The target is a histidine kinase from Bacillaceae, possibly a single domain of it.

Target sequence: MVGKEELIEAYREQLKIVLESKVEEFQMLGYERVTTEDVWKCLKTRKWKKVASDVRLYELVNDVLTLTANDYMTFLTMKAYQAPLWSFEEYENK

Starting minibinder sequence: MSEKKVKRIEKVIEKIIKKVKSEEIKELLRELKKAVEKGDKEAQEKIFKALIEEVEDEEDAGYVAYAIAMVSKEKGKEFIKELKKKSQ

Here is the predicted structure of the unmutated complex.
Amino acid sequence: MVGKEELIEAYREQLKIVLESKVEEFQMLGYERVTTEDVWKCLKTRKWKKVASDVRLYELVNDVLTLTANDYMTFLTMKAYQAPLWSFEEYENK
Amino acid sequence: MSEKKVKRIEKVIEKIIKKVKSEEIKELLRELKKAVEKGDKEAQEKIFKALIEEVEDEEDAGYVAYAIAMVSKEKGKEFIKELKKKSQ
């Protein structure tokens, strides 16, 4: 059985088009600096902590589809609270 | 639907056409792009139904689901529901 993170990462290239479109959606809502990496991390944190080994591409597409700006804002807020734990040597919150 | 949103949807559909393997699905997606450009919702719905009937490849199904959802979030969710029925 392939590891959950390895399984999800294998789908990243297939999801690239969908992720880019979500990035553009968030940019239109005012998140100008959002990247595909940010959306990817948000999905892994918010939606993909537990994924079945038989997950299908269309299920992951649905998860990207249903990711909201509110989900992303929540992710950013949680990331900011955890920044000291992640950046013990340097903290960048601007 | 705004002109900017239509243009974005068309660009996404074009990228999806390049990823899809089935020529029949590519042709349907080209027709979907035209229907979106014209704002022809009746044509869009007919194309959605044809896509669910024609799609066989799982990877194609994933890309098609997103294309539909870009046009109509509700129809994309319905399409995914229909895919789950076909896989069960």

Nothing here was measured: every structure and every effect on binding is a computed prediction.

## Step 1: Positions 8 and 66

Q: Would changing Arg8 to His and Tyr66 to Arg strengthen how the binder grips the target?

A: No, the predicted grip weakens. Neither the starting design nor this variant settles into a reliable position on the target, so there are no trustworthy contacts to explain the drop. The starting design remains the parent sequence, on which the next change is made.

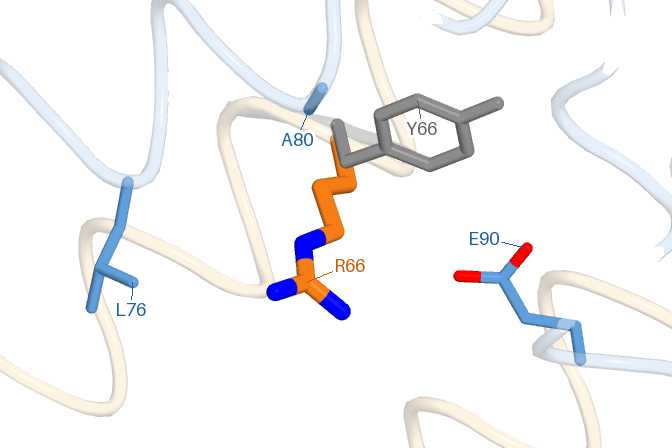
Binder Tyr66 to Arg, with the old binder overlaid on the new pose, the old side chain gray, the new one orange, and target Leu76, Ala80 and Glu90 blue. Dashes in these pictures mark polar contacts in a single prediction; only those that persist from model to model count as bonds in the text.

## Step 2: Positions 12 and 62

Q: Compare the variant carrying Val12 to Ile and Gly62 to Ala with the parent sequence: which binds more tightly?

A: The variant, by a wide predicted margin. The binder now takes a defined position, with Ala62 in its fourth helix resting against target Leu57 and Tyr58, and Ile12 in its first helix grazing target Ser21. Alanine favors a helix more than glycine does and offers a methyl group for packing, which may explain the gain, though the changes cannot be credited separately. Both are carried forward.

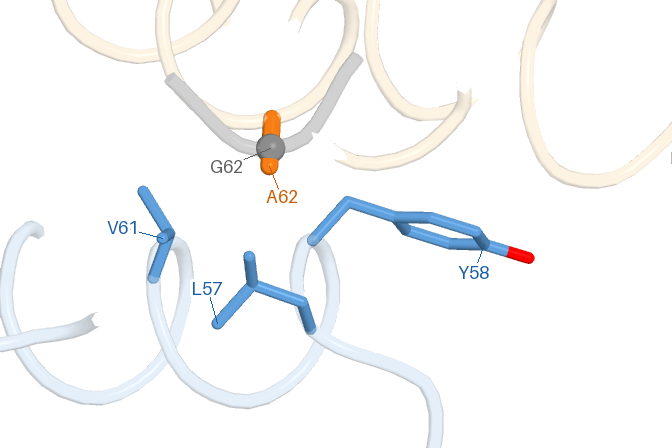
Binder Gly62 to Ala, with target Leu57, Tyr58 and Val61.

## Step 3: Positions 15 and 80

Q: Is the variant with Lys15 to Leu and Ile80 to His an improvement over the parent sequence?

A: No, its predicted binding is on par. Leu15 lies against target Ile17, which the lysine only brushes. In the binder's fifth helix, His80 keeps the isoleucine's contact with target Asn62 and also reaches target Tyr58. Other contacts are traded, with binder Ser87 replacing Lys84 against that tyrosine, so gains and losses may cancel. Neither change is kept.

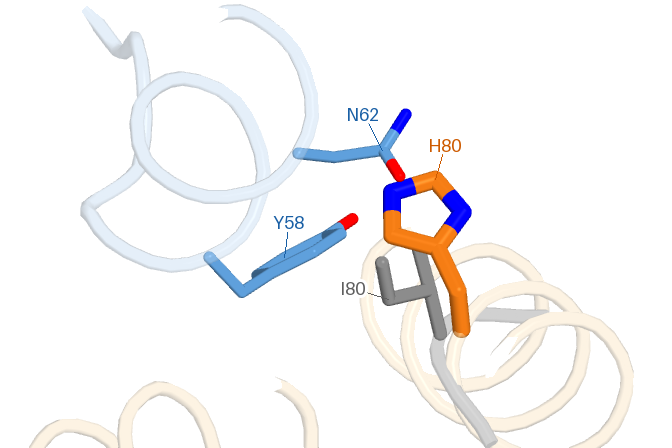
Binder Ile80 to His, with target Tyr58 and Asn62.

## Step 4: Positions 8 and 59

Q: Is Arg8 to Glu, together with Glu59 to Gly, an upgrade over the parent sequence?

A: No, it's a large predicted downgrade. Binder Arg8 hydrogen-bonds to both the backbone and side chain of target Ser21, whereas glutamate finds no lasting partner. In the binder's fourth helix, removing the Glu59 side chain leaves almost nothing against target Leu57. Either loss could matter, and both changes are dropped.

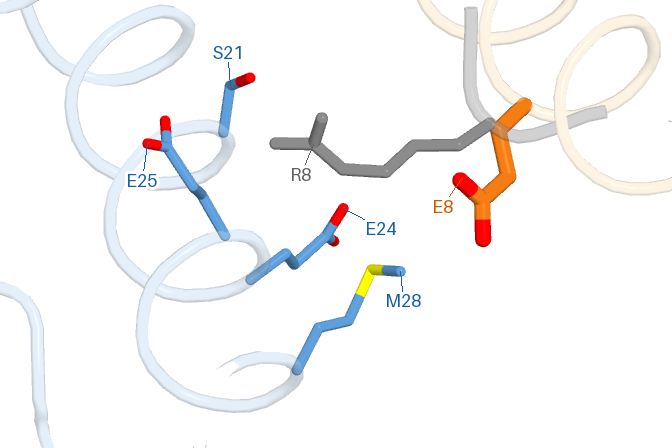
Binder Arg8 to Glu, with target Ser21, Glu24, Glu25 and Met28.

## Step 5: Position 58

Q: Suppose Glu58 to Gln were introduced into the binder. What would happen to its binding?

A: It is predicted to weaken. Glu58, in the fourth helix, lies along target Arg56 and forms a salt bridge with it. Glutamine is nearly the same shape and preserves the packing, but it is neutral and the bridge disappears. That points to the negative charge as the useful feature, and Glu58 stays.

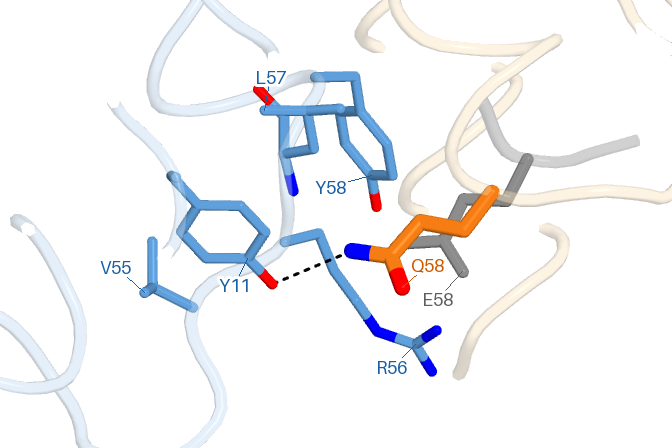
Binder Glu58 to Gln, with target Tyr11, Val55, Arg56, Leu57 and Tyr58.

## Step 6: Position 70

Q: What's the binding outcome of changing binder Met70 to Leu?

A: No meaningful shift is predicted. From the fourth helix, methionine only skims target Ser21 and Leu65, and leucine skims just the serine. Among the shifts elsewhere, binder Lys19 gains a salt bridge to target Glu13, while binder Tyr63 comes off target Ile17. Position 70 looks peripheral, and the parent sequence is unchanged.

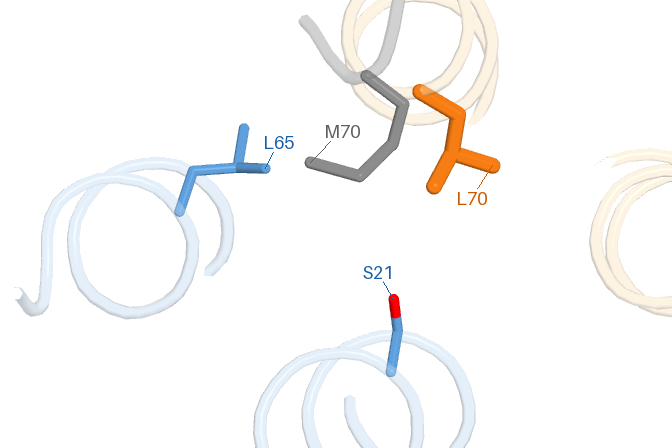
Binder Met70 to Leu, with target Ser21 and Leu65.

## Step 7: Position 8

Q: Would Arg8 to Glu, on its own, strengthen the binder's grip?

A: No, it weakens the modelled grip. The hydrogen bonds to target Ser21 vanish, plausibly because glutamate is shorter and cannot donate them as arginine does. The drop is smaller than in step 4, made from the same parent sequence, which suggests that Glu59 to Gly adds a cost of its own there. Arg8 stays.

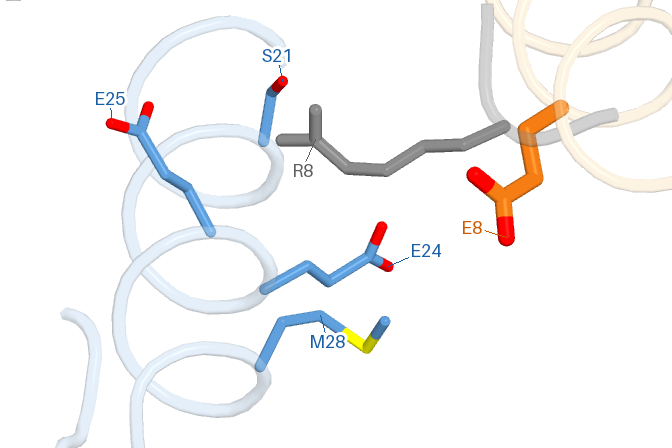
Binder Arg8 to Glu, with target Ser21, Glu24, Glu25 and Met28.

## Step 8: Position 54

Q: Compare the Glu54 to Lys variant with the parent sequence: which binds more tightly?

A: The variant does, in the prediction. This position in the binder's third helix has no persistent contact with the target before or after, so direct contacts don't explain the gain. Elsewhere, binder Lys15 forms a new salt bridge with target Glu20. Swapping a negative charge for a positive one may suit the target's glutamate-rich surface from a distance. Lys54 joins the parent sequence.

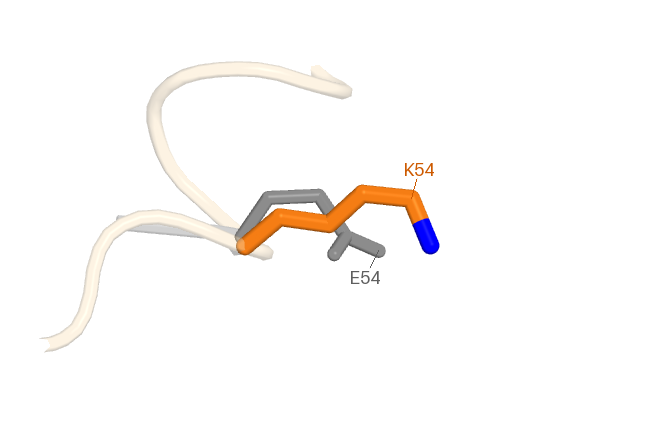
Binder Glu54 to Lys, with no target residue near enough to draw.

## Step 9: Position 12

Q: Is the Ile12 to Lys variant an improvement over the parent sequence?

A: No, predicted binding declines. Locally the lysine looks attractive: where isoleucine hardly reaches target Ser21, it packs there, makes a hydrogen bond and adds a salt bridge to target Glu24. But binder Arg8 loses its own bonds to those same residues. The lysine seems to displace a better-placed neighbor, so Ile12 is retained.

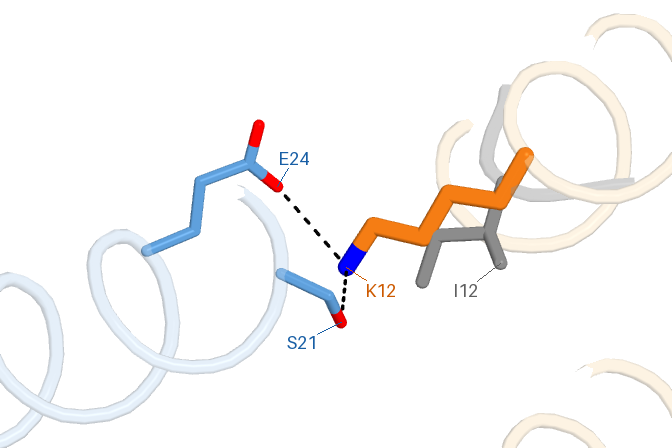
Binder Ile12 to Lys, with target Ser21 and Glu24.

## Step 10: Position 8 alongside Lys54

Q: With Lys54 now in the binder, is Arg8 to Glu an upgrade?

A: No, it's a steep downgrade in predicted binding. In this parent sequence, Arg8 forms a salt bridge with target Glu24 as well as hydrogen-bonding to target Ser21. Glutamate gives all this up and puts a negative charge beside Glu24. Turning attraction into repulsion may be why the penalty exceeds that of step 7. The change is discarded.

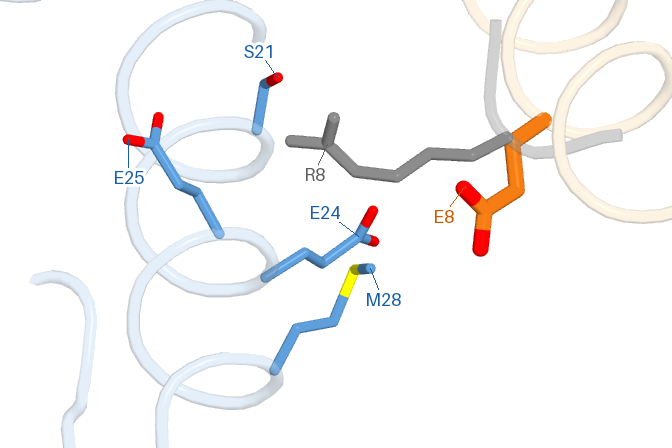
Binder Arg8 to Glu, with target Ser21, Glu24, Glu25 and Met28.

## Step 11: Position 62

Q: Suppose Ala62 to Trp were introduced into the binder. What would happen to its binding?

A: It is expected to weaken sharply. Alanine sits against target Leu57 and Tyr58, but with tryptophan the binder no longer has a dependable placement at all. The likely reason is space: where helices meet this closely, a methyl group fits and a bulky double ring would force them apart. Ala62 stays.

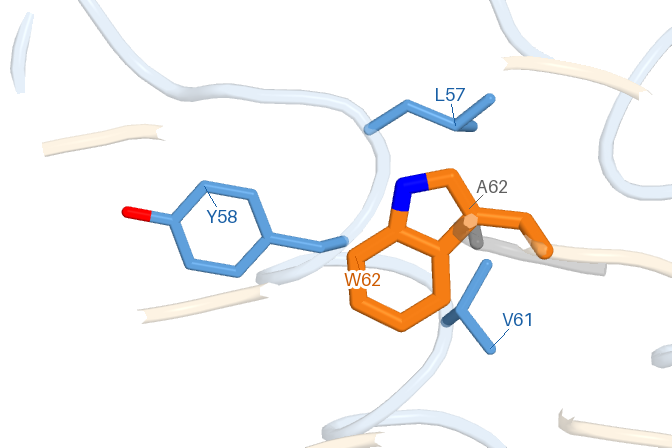
Binder Ala62 to Trp, with target Leu57, Tyr58 and Val61.

## Step 12: Position 69

Q: What's the binding outcome of changing binder Ala69 to Val?

A: A predicted reduction. Both side chains meet target Leu65 from the binder's fourth helix, but the surroundings shift. Binder Ile80 and Lys84 gain contacts, while binder Lys15, Glu59 and Tyr63 lose theirs with target Glu20, Leu57 and the Gln14 backbone, respectively. The branched valine may tilt the binder out of its preferred seat, and it is not kept.

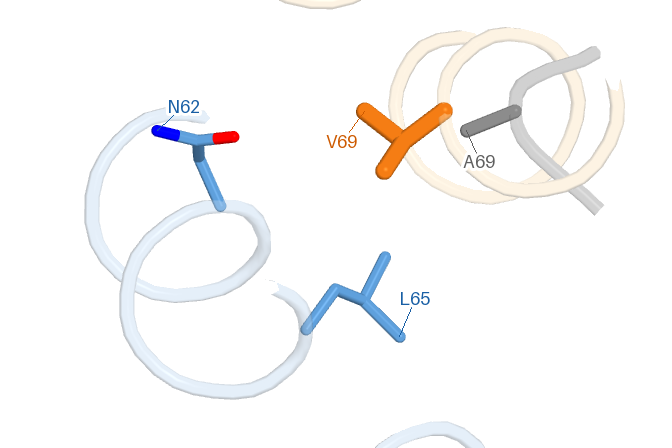
Binder Ala69 to Val, with target Asn62 and Leu65.

## Step 13: Positions 16 and 83

Q: Would Ile16 to Val plus Leu83 to Phe strengthen the binder's grip?

A: No, the computed grip is weaker. Position 16, in the first helix, still just brushes target Ile17, and position 83, in the fifth, still leans on target Tyr58. However, binder Ser87 loses its hydrogen bond to that tyrosine, and the bridge from binder Lys15 to target Glu20 breaks. The larger ring may disturb the fit around the tyrosine, but the valine could also contribute. Both changes are dropped.

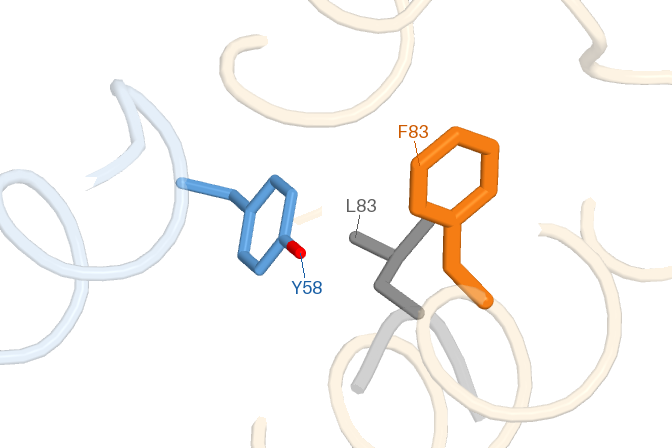
Binder Leu83 to Phe, with target Tyr58.

## Step 14: Leucine at position 66

Q: Compare the Tyr66 to Leu variant with the parent sequence: which binds more tightly?

A: The parent sequence, by a large predicted margin. From the binder's fourth helix, Tyr66 spans two target helices, touching Val18 on one and Leu65 on the other while hydrogen-bonding to target Ser21. Leucine reaches only target Ile17 and Val18. Being hydrophobic is apparently not enough without the reach to cover this patch, so the leucine is rejected.

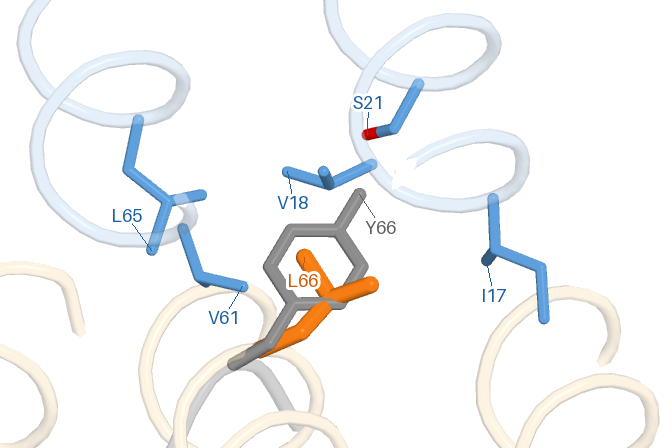
Binder Tyr66 to Leu, with target Ile17, Val18, Ser21, Val61 and Leu65.

## Step 15: Phenylalanine at position 66

Q: Is the Tyr66 to Phe variant an improvement over the parent sequence?

A: Yes, a predicted improvement. Removing the hydroxyl sacrifices the hydrogen bond, but the ring now nestles against target Ile17, Val18, Ser21 and Leu65. Binder Tyr63 also gains contact with target Leu57, though binder Ala69 comes off target Leu65. Read alongside step 14, this suggests that the ring is what matters, and that this mostly nonpolar patch accepts it better without a polar tip. Phe66 is carried forward.

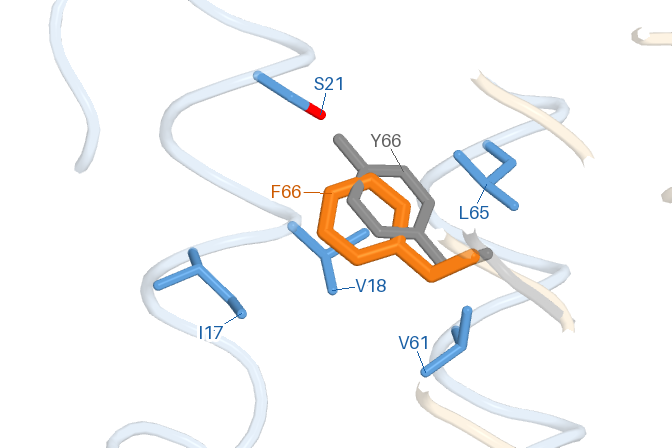
Binder Tyr66 to Phe, with target Ile17, Val18, Ser21, Val61 and Leu65.

## Step 16: Positions 66 and 83

Q: Is Phe66 to Ile, together with Leu83 to Asn, an upgrade for the binder?

A: No, it's a major predicted downgrade. Isoleucine touches target Val18 and Val61 but gives up target Ile17, Ser21 and Leu65. The polar Asn83 loses the leucine's hold on target Tyr58, and binder Glu59 and Tyr63 come away from target Leu57. Hydrophobic packing suffers at both changed sites, so the blame cannot be divided. Neither change is kept.

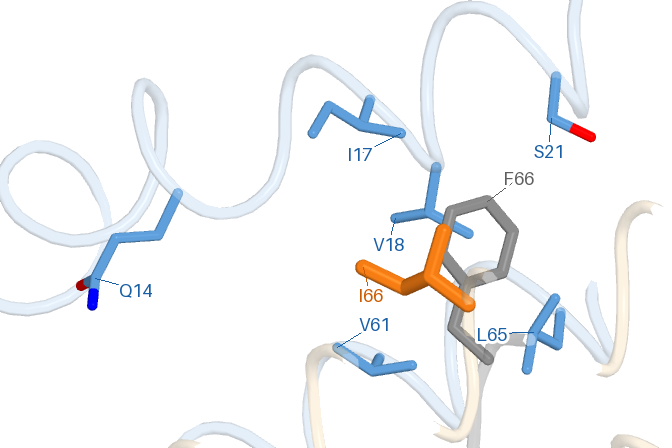
Binder Phe66 to Ile, with target Gln14, Ile17, Val18, Ser21, Val61 and Leu65.

## Step 17: Positions 66 and 84

Q: Suppose Phe66 to Val and Lys84 to Met were introduced into the binder. What would happen?

A: Predicted binding would fall steeply. Valine, like isoleucine, reaches only target Val18 and Val61, and binder Tyr63 loses its contacts with target Gln14 and Ile17. Met84, in the binder's fifth helix, rests on target Tyr58 as the lysine does. The missing ring is the likelier cause, although this pair doesn't isolate it. The parent sequence stands.

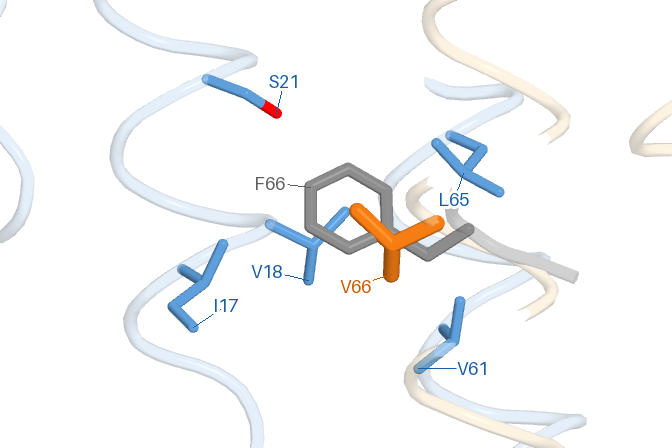
Binder Phe66 to Val, with target Ile17, Val18, Ser21, Val61 and Leu65.

## Step 18: Position 59

Q: What's the binding outcome of changing binder Glu59 to Val?

A: No meaningful shift in the prediction. Valine loses the glutamate's hydrogen bond to target Gln14 but stays against target Leu57. Together with the glycine in step 4, this hints that having a side chain to pack matters more here than its charge. Glu59 is retained.

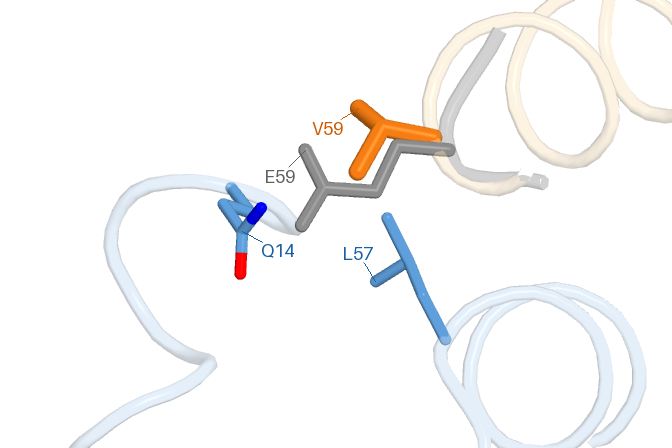
Binder Glu59 to Val, with target Gln14 and Leu57.

## What this target wants

The best design is the one from step 15, which carries Val12 to Ile, Glu54 to Lys, Gly62 to Ala and Tyr66 to Phe. It is predicted to bind far better than the starting design, with a confidently modelled interface.

Final sequence: MSEKKVKRIEKIIEKIIKKVKSEEIKELLRELKKAVEKGDKEAQEKIFKALIEKVEDEEDAAYVAFAIAMVSKEKGKEFIKELKKKSQ

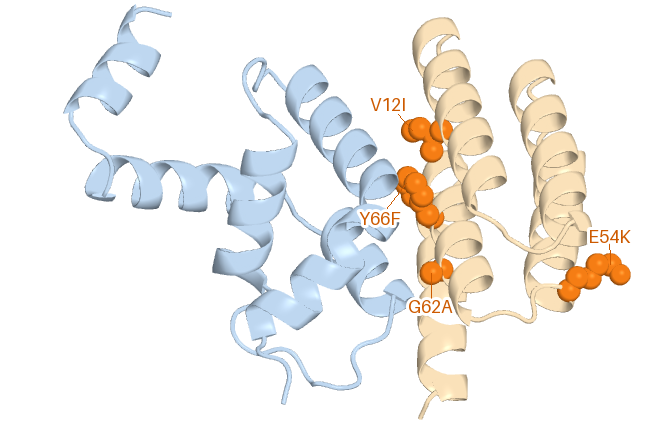
The final complex, with the target pale blue, the binder pale orange and the side chains that differ from the start as orange spheres.

The predictions favor a hydrophobic center on the binder's fourth helix. Position 66 needs an aromatic ring, preferably phenylalanine, to cover target Ile17, Val18, Ser21 and Leu65. Alanine suits binder positions 62 and 69, while position 59 accepts glutamate or valine against target Leu57. Binder Tyr63, never varied, adds packing and a hydrogen bond to the target Gln14 backbone. From the binder's fifth helix, Leu83, Lys84 and Ser87 gather around target Tyr58, and Ile80 meets target Asn62.

Around that center, the predictions favor complementary charges. Binder Arg8, Lys15 and Lys19 pair with target Glu24, Glu20 and Glu13, respectively, and binder Glu58 with target Arg56. Lysine at binder position 54 also helps, without a direct contact.

They argue against a negative charge at binder position 8, neutralizing 58, a lysine at 12 that competes with Arg8, extra bulk at 62 or 69, and trading the ring at 66 for a smaller aliphatic side chain.